# Mutating a minibinder against a Pontibacter STAS/SEC14 protein

The target is a STAS/SEC14 domain-containing protein from Pontibacter.

Target sequence: MNVYKSVSLEVSTGESHRRLLLRCRAKLNSIEFREGVVEALQHAEAHQIKQWLLDLREIGELDEEEEEWLQRYLFPCLMSKLGTGNYVAMVLSNRCYRNMEEQSGSFGLESYNEMVIIKVFCHLVDAESWLDGKEASQAS

Starting binder: MSFEEKIEEVLKLLFELGRTVFFIWKVARALKKSSDETAEKVLEVLRKEKEEPTKTFEELDEEVREILRS

Predicted complex (target, then binder):
């Protein structure tokens, strides 16, 4: 199901309709990204969706402005509106993943926060497998 | 404890204190451009908060940002 679509960002639900898929395109537009995330959050709240997959492979990684915006806006909204058990898988390009691993070590690859758990990958299949494992434990 | 070891310990403490990967990345980038003295100040603040929690996430994060700016 398409939730938001623009030149630089596509937001849809996964096959199970229990995961938000955000696919960023080359030349990511900040306004479109933030609009798409807001639409995704509204959809997540309405349908109690707690899994997010950010496919950043085409752009490599988010720039710091969008990282800061997610931290200051999206994550507090997830905690406030959806409570615990929010999972965010971020898939970087291989190069950007290796750079991040070198800069921050293992502590920068996964959050230790029960409210919003973020994990970083360089392969889409691994991110999907991780979320699939959390989906099984989240079934209620 | 070497400068690099101090940086690693800061990042570990931030992880244990439940900070997001984005904040950890921001601190890592800033510490690599800083000094041993700056890393020591951040380490002291985080160790104290871990032992005796007194601050909100926002208060602690702003204190760390202030040290990194100086």
């Amino acid at each position: 199901m398409n939730v938001y679509k623009s030149v630089s960002l596509e937001v849809s639900t996964g096959e199970s309709h229990r995961r938000l898929l955000l696919r960023c395109r080359a030349k990511l537009n900040s306004i479109e990204f933030r609009e798409g995330v807001v639409e995704a959050l509204q959809h997540a709240e309405a349908h109690q969706i707690k899994q997010w997959l950010l496919d950043l492979r085409e752009i490599g990684e988010l720039d710091e402005e969008e990282e800061e915006w997610l931290q200051r806006y999206l994550f507090p909204c997830l905690m406030s509106k959806l409570g615990t058990g929010n999972y965010v898988a971020m898939v970087l390009s291989n190069r950007c993943y290796r750079n991040m691993e070198e800069q921050s070590g293992s502590f920068g690859l996964e959050s230790y926060n029960e409210m919003v758990i973020i994990k970083v990958f360089c392969h889409l299949v691994d991110a999907e497998s991780w979320l699939d494992g959390k989906e099984a434990s989240q079934a209620s | 404890m070497s400068f690099e070891e101090k940086i690693e310990e800061v990042l570990k403490l931030l992880f244990e204190l439940g900070r997001t990967v984005f904040f950890i990345w921001k601190v890592a980038r800033a510490l690599k451009k800083s000094s041993d003295e700056t890393a020591e100040k951040v380490l002291e603040v985080l160790r104290k908060e871990k032992e005796e929690p007194t601050k909100t996430f926002e208060e602690l994060d702003e204190e760390v940002r202030e040290i990194l700016r100086s």

All structures and binding changes here are computational predictions, with no laboratory measurement behind them.

## 1. T20L

T20L is predicted to bind more weakly than the starting binder, which remains the working design. Thr20 sits in the loop between binder helices 1 and 2 and hydrogen bonds to target Gln71. Leucine's side chain cannot make that bond, which may matter in this setting, but the mutant has no reliable pose to inspect.

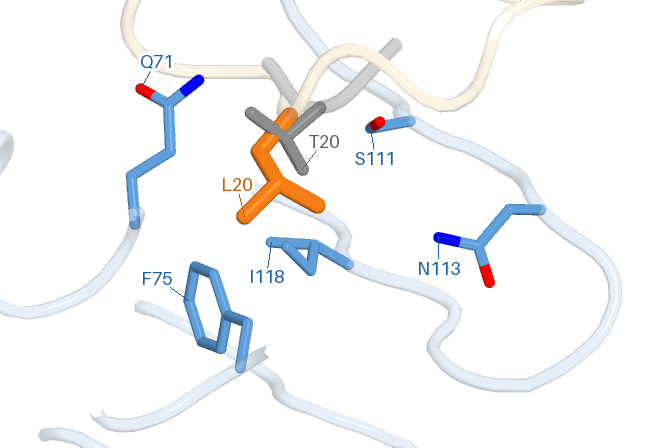
T20L near target Gln71, Phe75 and Ile118, with the old side chain gray, the new one orange and target residues blue. These views use one predicted model apiece and draw its polar contacts as dashes; the description keeps to bonds found in a majority of the models.

## 2. K26N

K26N is computed to be unfavorable and is dropped. Lys26, on binder helix 2, only grazes target Glu68. Asparagine may forfeit a longer-range attraction between opposite charges, although its own placement is uncertain.

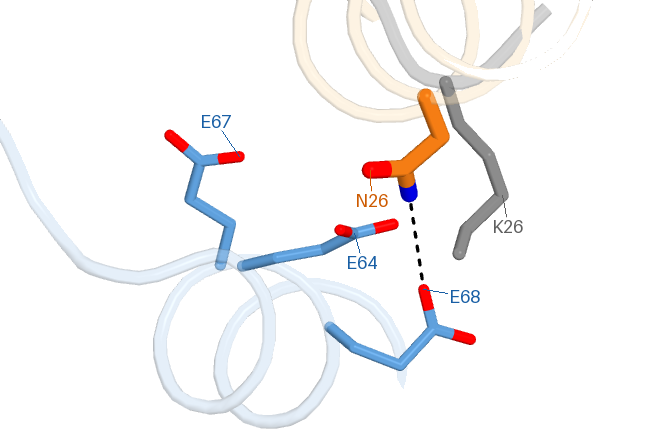
K26N beside target Glu64, Glu67 and Glu68.

## 3. T20R

T20R gives a poorer predicted binder. The hydrogen bond from binder Thr20 to target Gln71 gives way to an unresolved interface. Arginine can donate hydrogen bonds too, but its long, charged side chain may not reproduce threonine's geometry.

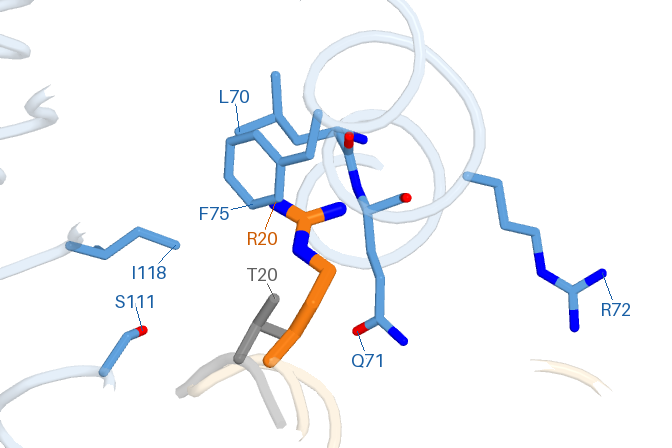
T20R laid onto the earlier design's pose, near target Gln71, Arg72 and Phe75.

## 4. F22N

F22N is predicted to destabilize the complex. Phe22, on binder helix 2, rests against target Glu67, Leu70, Gln71, Phe75 and Met90. The mutant cannot be placed with confidence, plausibly because a small polar amide covers this partly hydrophobic patch poorly.

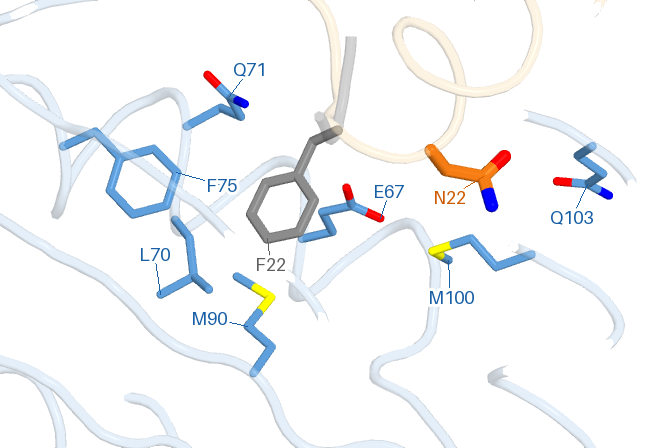
F22N among target Leu70, Gln71, Phe75 and Met90.

## 5. T20S

By the score, T20S is inferior. Serine keeps a hydroxyl that could bond to target Gln71, yet no dependable pose emerges. Threonine's branched shape may therefore also help this version of the binder loop.

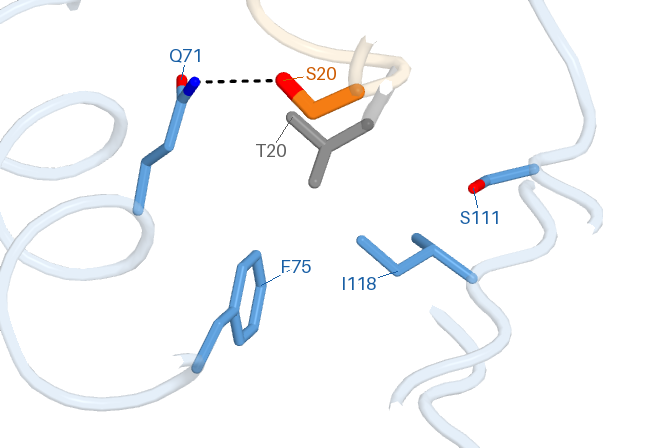
T20S with target Gln71, Phe75, Ser111 and Ile118.

## 6. F15E

Weaker binding is predicted for F15E. Phe15, on binder helix 1, lies against target Phe107, Ser111 and Tyr112, while the mutant's contacts are uncertain. Glutamate removes the aromatic ring and may be repelled by nearby target Glu110.

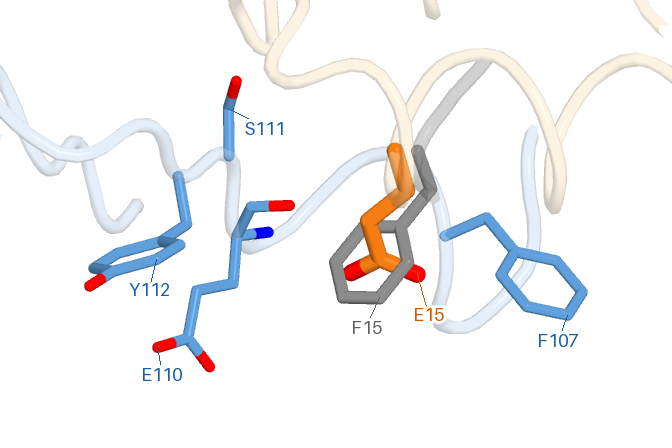
F15E near target Phe107, Glu110, Ser111 and Tyr112.

## 7. F15Q

F15Q is predicted to bind more tightly and becomes the working design. Of phenylalanine's packing partners, binder Gln15 keeps target Phe107, and it adds a hydrogen bond to the backbone of target Glu110. Binder Val21 also gains a backbone hydrogen bond to target Ser111. Glutamine resembles glutamate in size but is neutral and can donate hydrogen bonds, which probably explains their opposite outcomes.

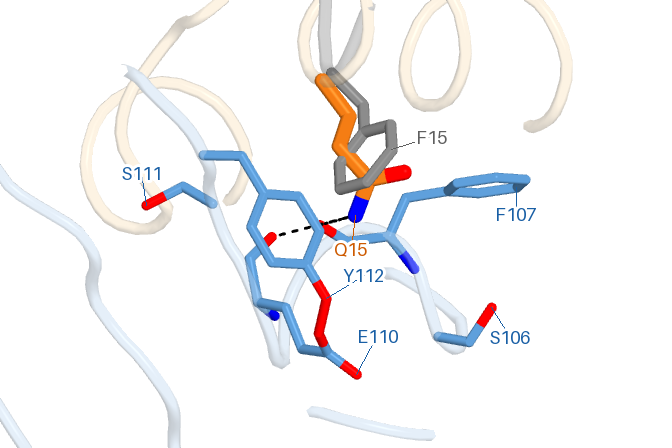
F15Q near target Phe107, Glu110, Ser111 and Tyr112.

## 8. K12S

K12S is essentially neutral by the score, and the working design keeps Lys12. Both residues touch target Phe107 from binder helix 1, suggesting that this contact needs neither lysine's length nor its charge.

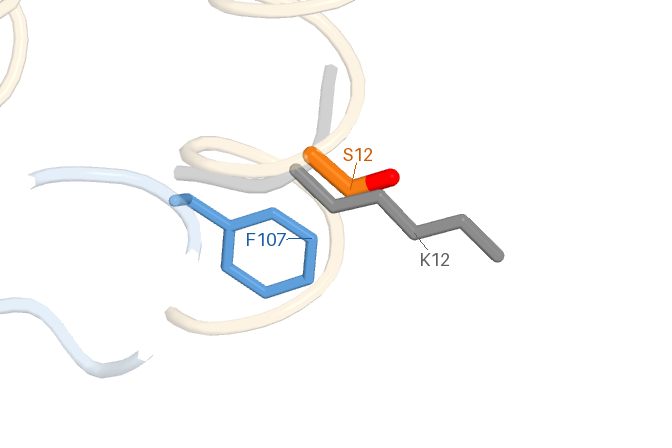
K12S beside target Phe107.

## 9. F22N

F22N, now combined with F15Q, is computed to be strongly unfavorable. Removing the binder's ring from target Leu70, Phe75 and Met90 again leaves no trustworthy pose. The hydrogen bonds gained with F15Q apparently cannot make up for that packing.

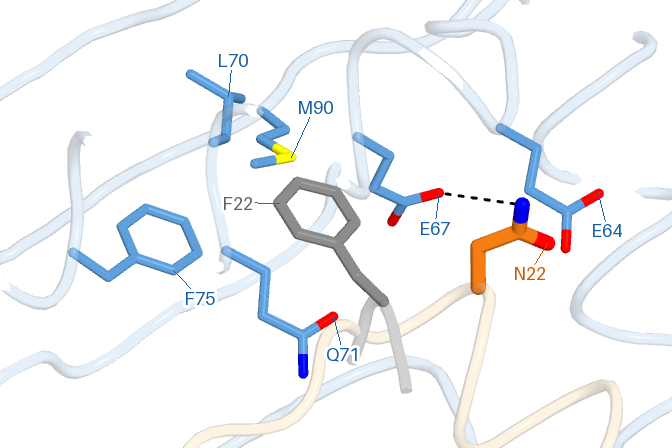
F22N with target Glu67, Leu70, Phe75 and Met90.

## 10. A28L

A28L makes a much poorer predicted binder. Ala28, on binder helix 2, sits against target Ser104. Leucine may be too bulky for so close an approach, though the mutant's structure is too uncertain to show a clash.

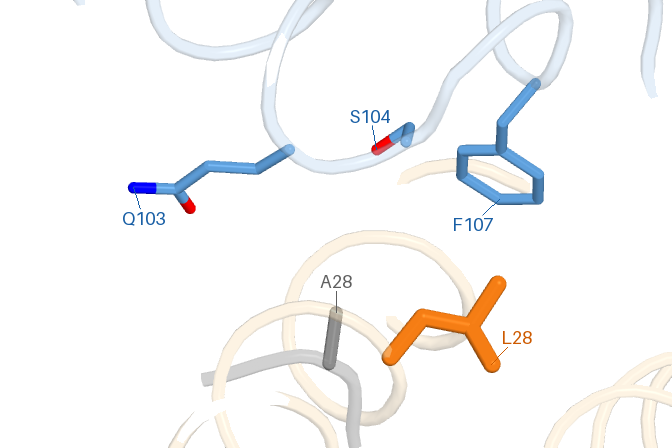
A28L beside target Gln103, Ser104 and Phe107.

## 11. G18L

G18L is predicted to destabilize the complex greatly. Gly18, in the binder loop, only brushes target Tyr112 and Asn113, and the mutant has no reliable placement, so contacts explain little. Glycine allows backbone angles that leucine disfavors, and the loop may need them.

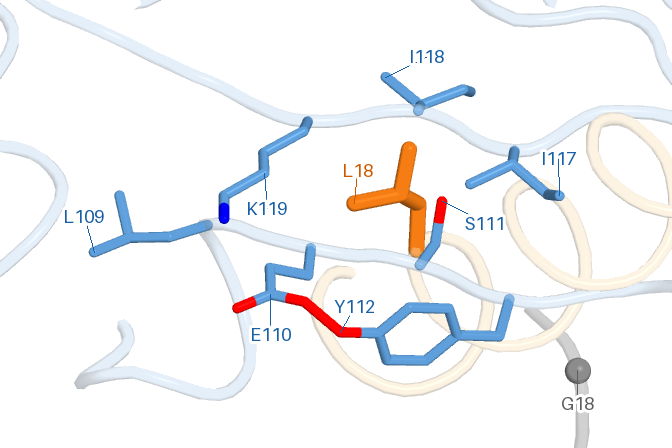
G18L laid onto the earlier design's pose, near target Ser111, Tyr112 and Ile118.

## 12. V21H

V21H is far inferior by the score. Val21, at the start of binder helix 2, nestles against target Gly108, Glu110, Ser111 and Ile118 and makes a backbone hydrogen bond to Ser111. The mutant's interface is unresolved; histidine's larger, more polar ring probably fits this niche badly.

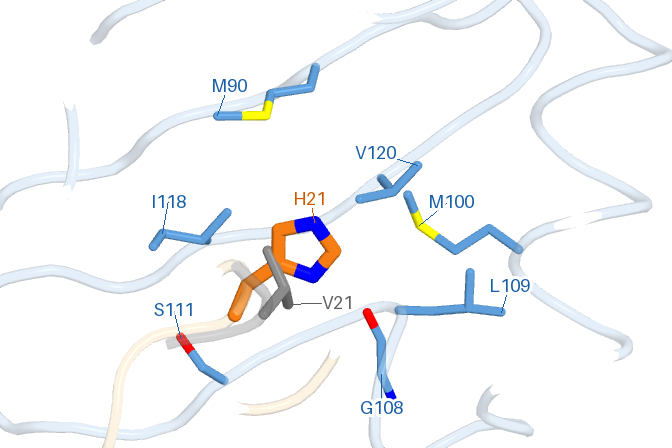
V21H among target Gly108, Ser111 and Ile118.

## 13. Q15D

Q15D is predicted to bind more weakly. Binder Gln15 touches target Phe107 and bonds to the Glu110 backbone, whereas the mutant finds no convincing pose. Aspartate is shorter and, like glutamate, is negatively charged and lacks a side-chain donor, which supports the case for a neutral amide.

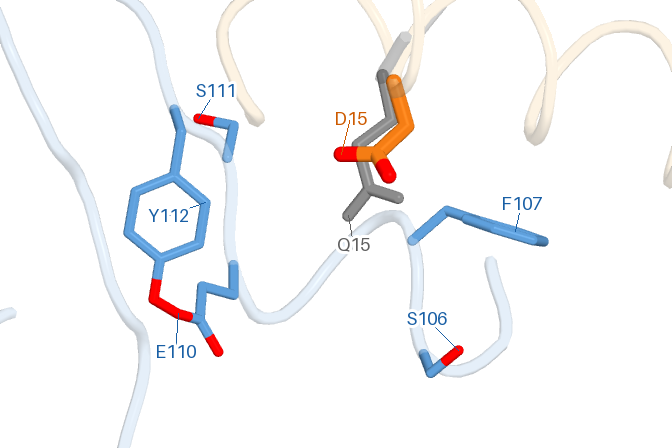
Q15D near target Phe107, Glu110 and Tyr112.

## 14. R19Q

R19Q is computed to be favorable and joins F15Q in the working design. Both residues at this binder loop position make only marginal contact with target Ser111. The gains appear on binder helix 4, where Asp61 hydrogen bonds to target Gln71 and Arg65 forms a salt bridge with target Glu68. The binder may settle differently, but the local contacts do not show why.

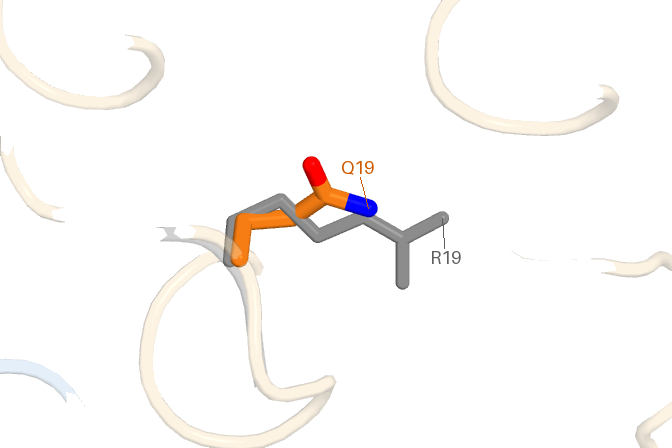
R19Q, with no target residue close enough to be drawn.

## 15. W25R

W25R yields a poorer predicted binder. Trp25, on binder helix 2, contacts target Glu67, Met90, Met100, Gly108 and Val120 and hydrogen bonds to the Gly108 backbone. Arginine keeps the Met100 contact and forms a salt bridge with Glu67, while binder Val21 picks up target Leu109.

However, binder Arg29 loses its own bridge to Glu67 and its packing against target Glu64. The new ion pair thus seems to replace an existing one, at the cost of tryptophan's broad packing.

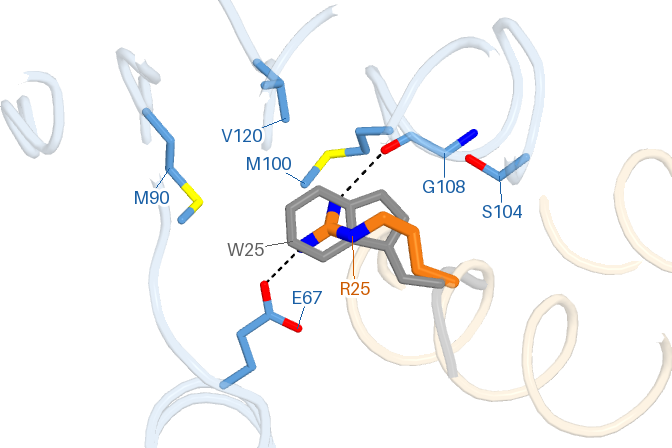
W25R among target Glu67, Met90, Met100 and Gly108.

## 16. T20L

T20L, now combined with F15Q and R19Q, is predicted to bind far more tightly and is kept. Before this mutation, binder Thr20 already lies against target Phe75 and Ile118, without its original bond to Gln71. Leucine keeps both hydrophobic partners and probably suits them better.

Binder Gln19 gains a hydrogen bond to target Gln71, and binder Phe23 and Lys26 gain packing against target Gln71 and Glu68 respectively, while binder Trp25 loses target Val120. The same mutation is unfavorable in mutant 1, so the intervening mutations appear to have changed what position 20 needs.

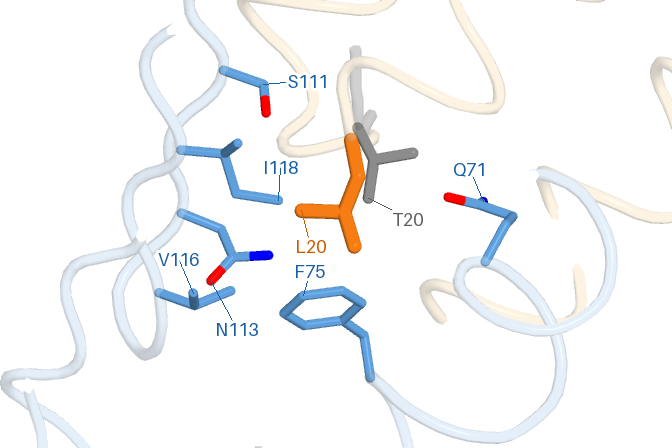
T20L near target Gln71, Phe75 and Ile118.

## 17. K32Y

K32Y is computed to be highly unfavorable and is dropped. Lys32, on binder helix 2, hydrogen bonds to the backbones of target Glu102 and Gln103 and leans on Gln103. Tyrosine hardly reaches Gln103, and binder Phe57 loses contact with target Gln71. A rigid ring apparently cannot replace lysine's flexible, amine-tipped chain.

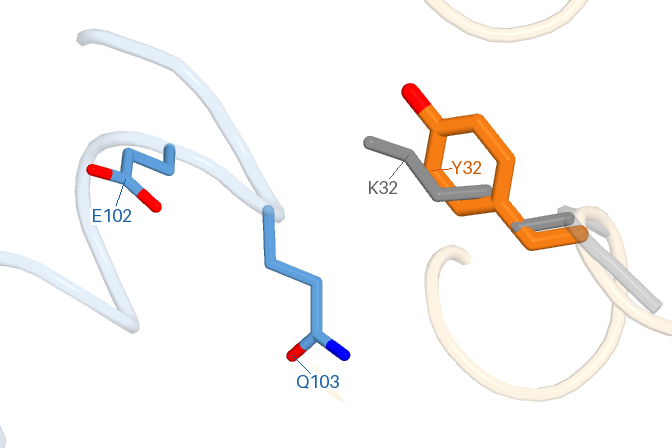
K32Y beside target Glu102 and Gln103.

## What this target wants from a binder

The best design is mutant 16, which carries F15Q, R19Q and T20L and is a far better predicted binder than the start, with a confidently modelled interface.

Final binder: MSFEEKIEEVLKLLQELGQLVFFIWKVARALKKSSDETAEKVLEVLRKEKEEPTKTFEELDEEVREILRS

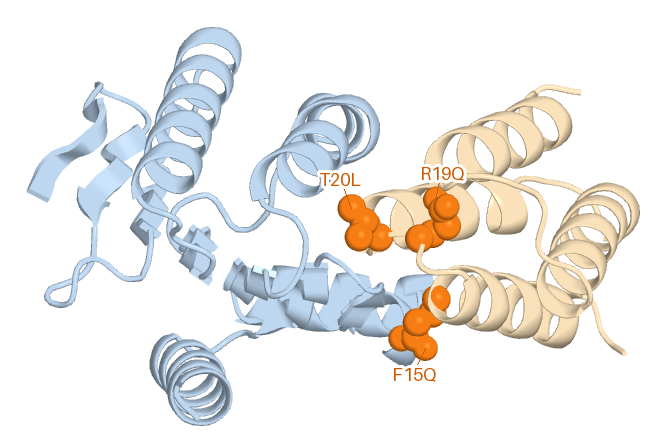
The final complex, with the target pale blue, the binder pale orange and the side chains changed by F15Q, R19Q and T20L as orange spheres.

The predictions favor an aromatic core on binder helix 2, with Phe22 against target Leu70, Phe75 and Met90, and Trp25 against target Met90, Met100 and Gly108. Binder Leu20 extends this core over target Phe75 and Ile118, but is favored only in the design carrying Gln15 and Gln19.

Around the core, they favor donors that reach the target backbone, namely binder Gln15 and Lys32. Complementary charges complete the modelled interface: binder Lys26, Arg29 and Arg65 meet the target's acidic patch of Glu64, Glu67 and Glu68, while binder Asp61 and Glu62 pair with target Arg72. Of these salt-bridging residues, only Lys26 is tested by mutation.

Binder position 12 tolerates serine. The predictions argue against added bulk at binder Gly18, Val21 and Ala28, acidic residues at position 15, asparagine at 26, tyrosine at 32, and polar replacements for the core aromatics.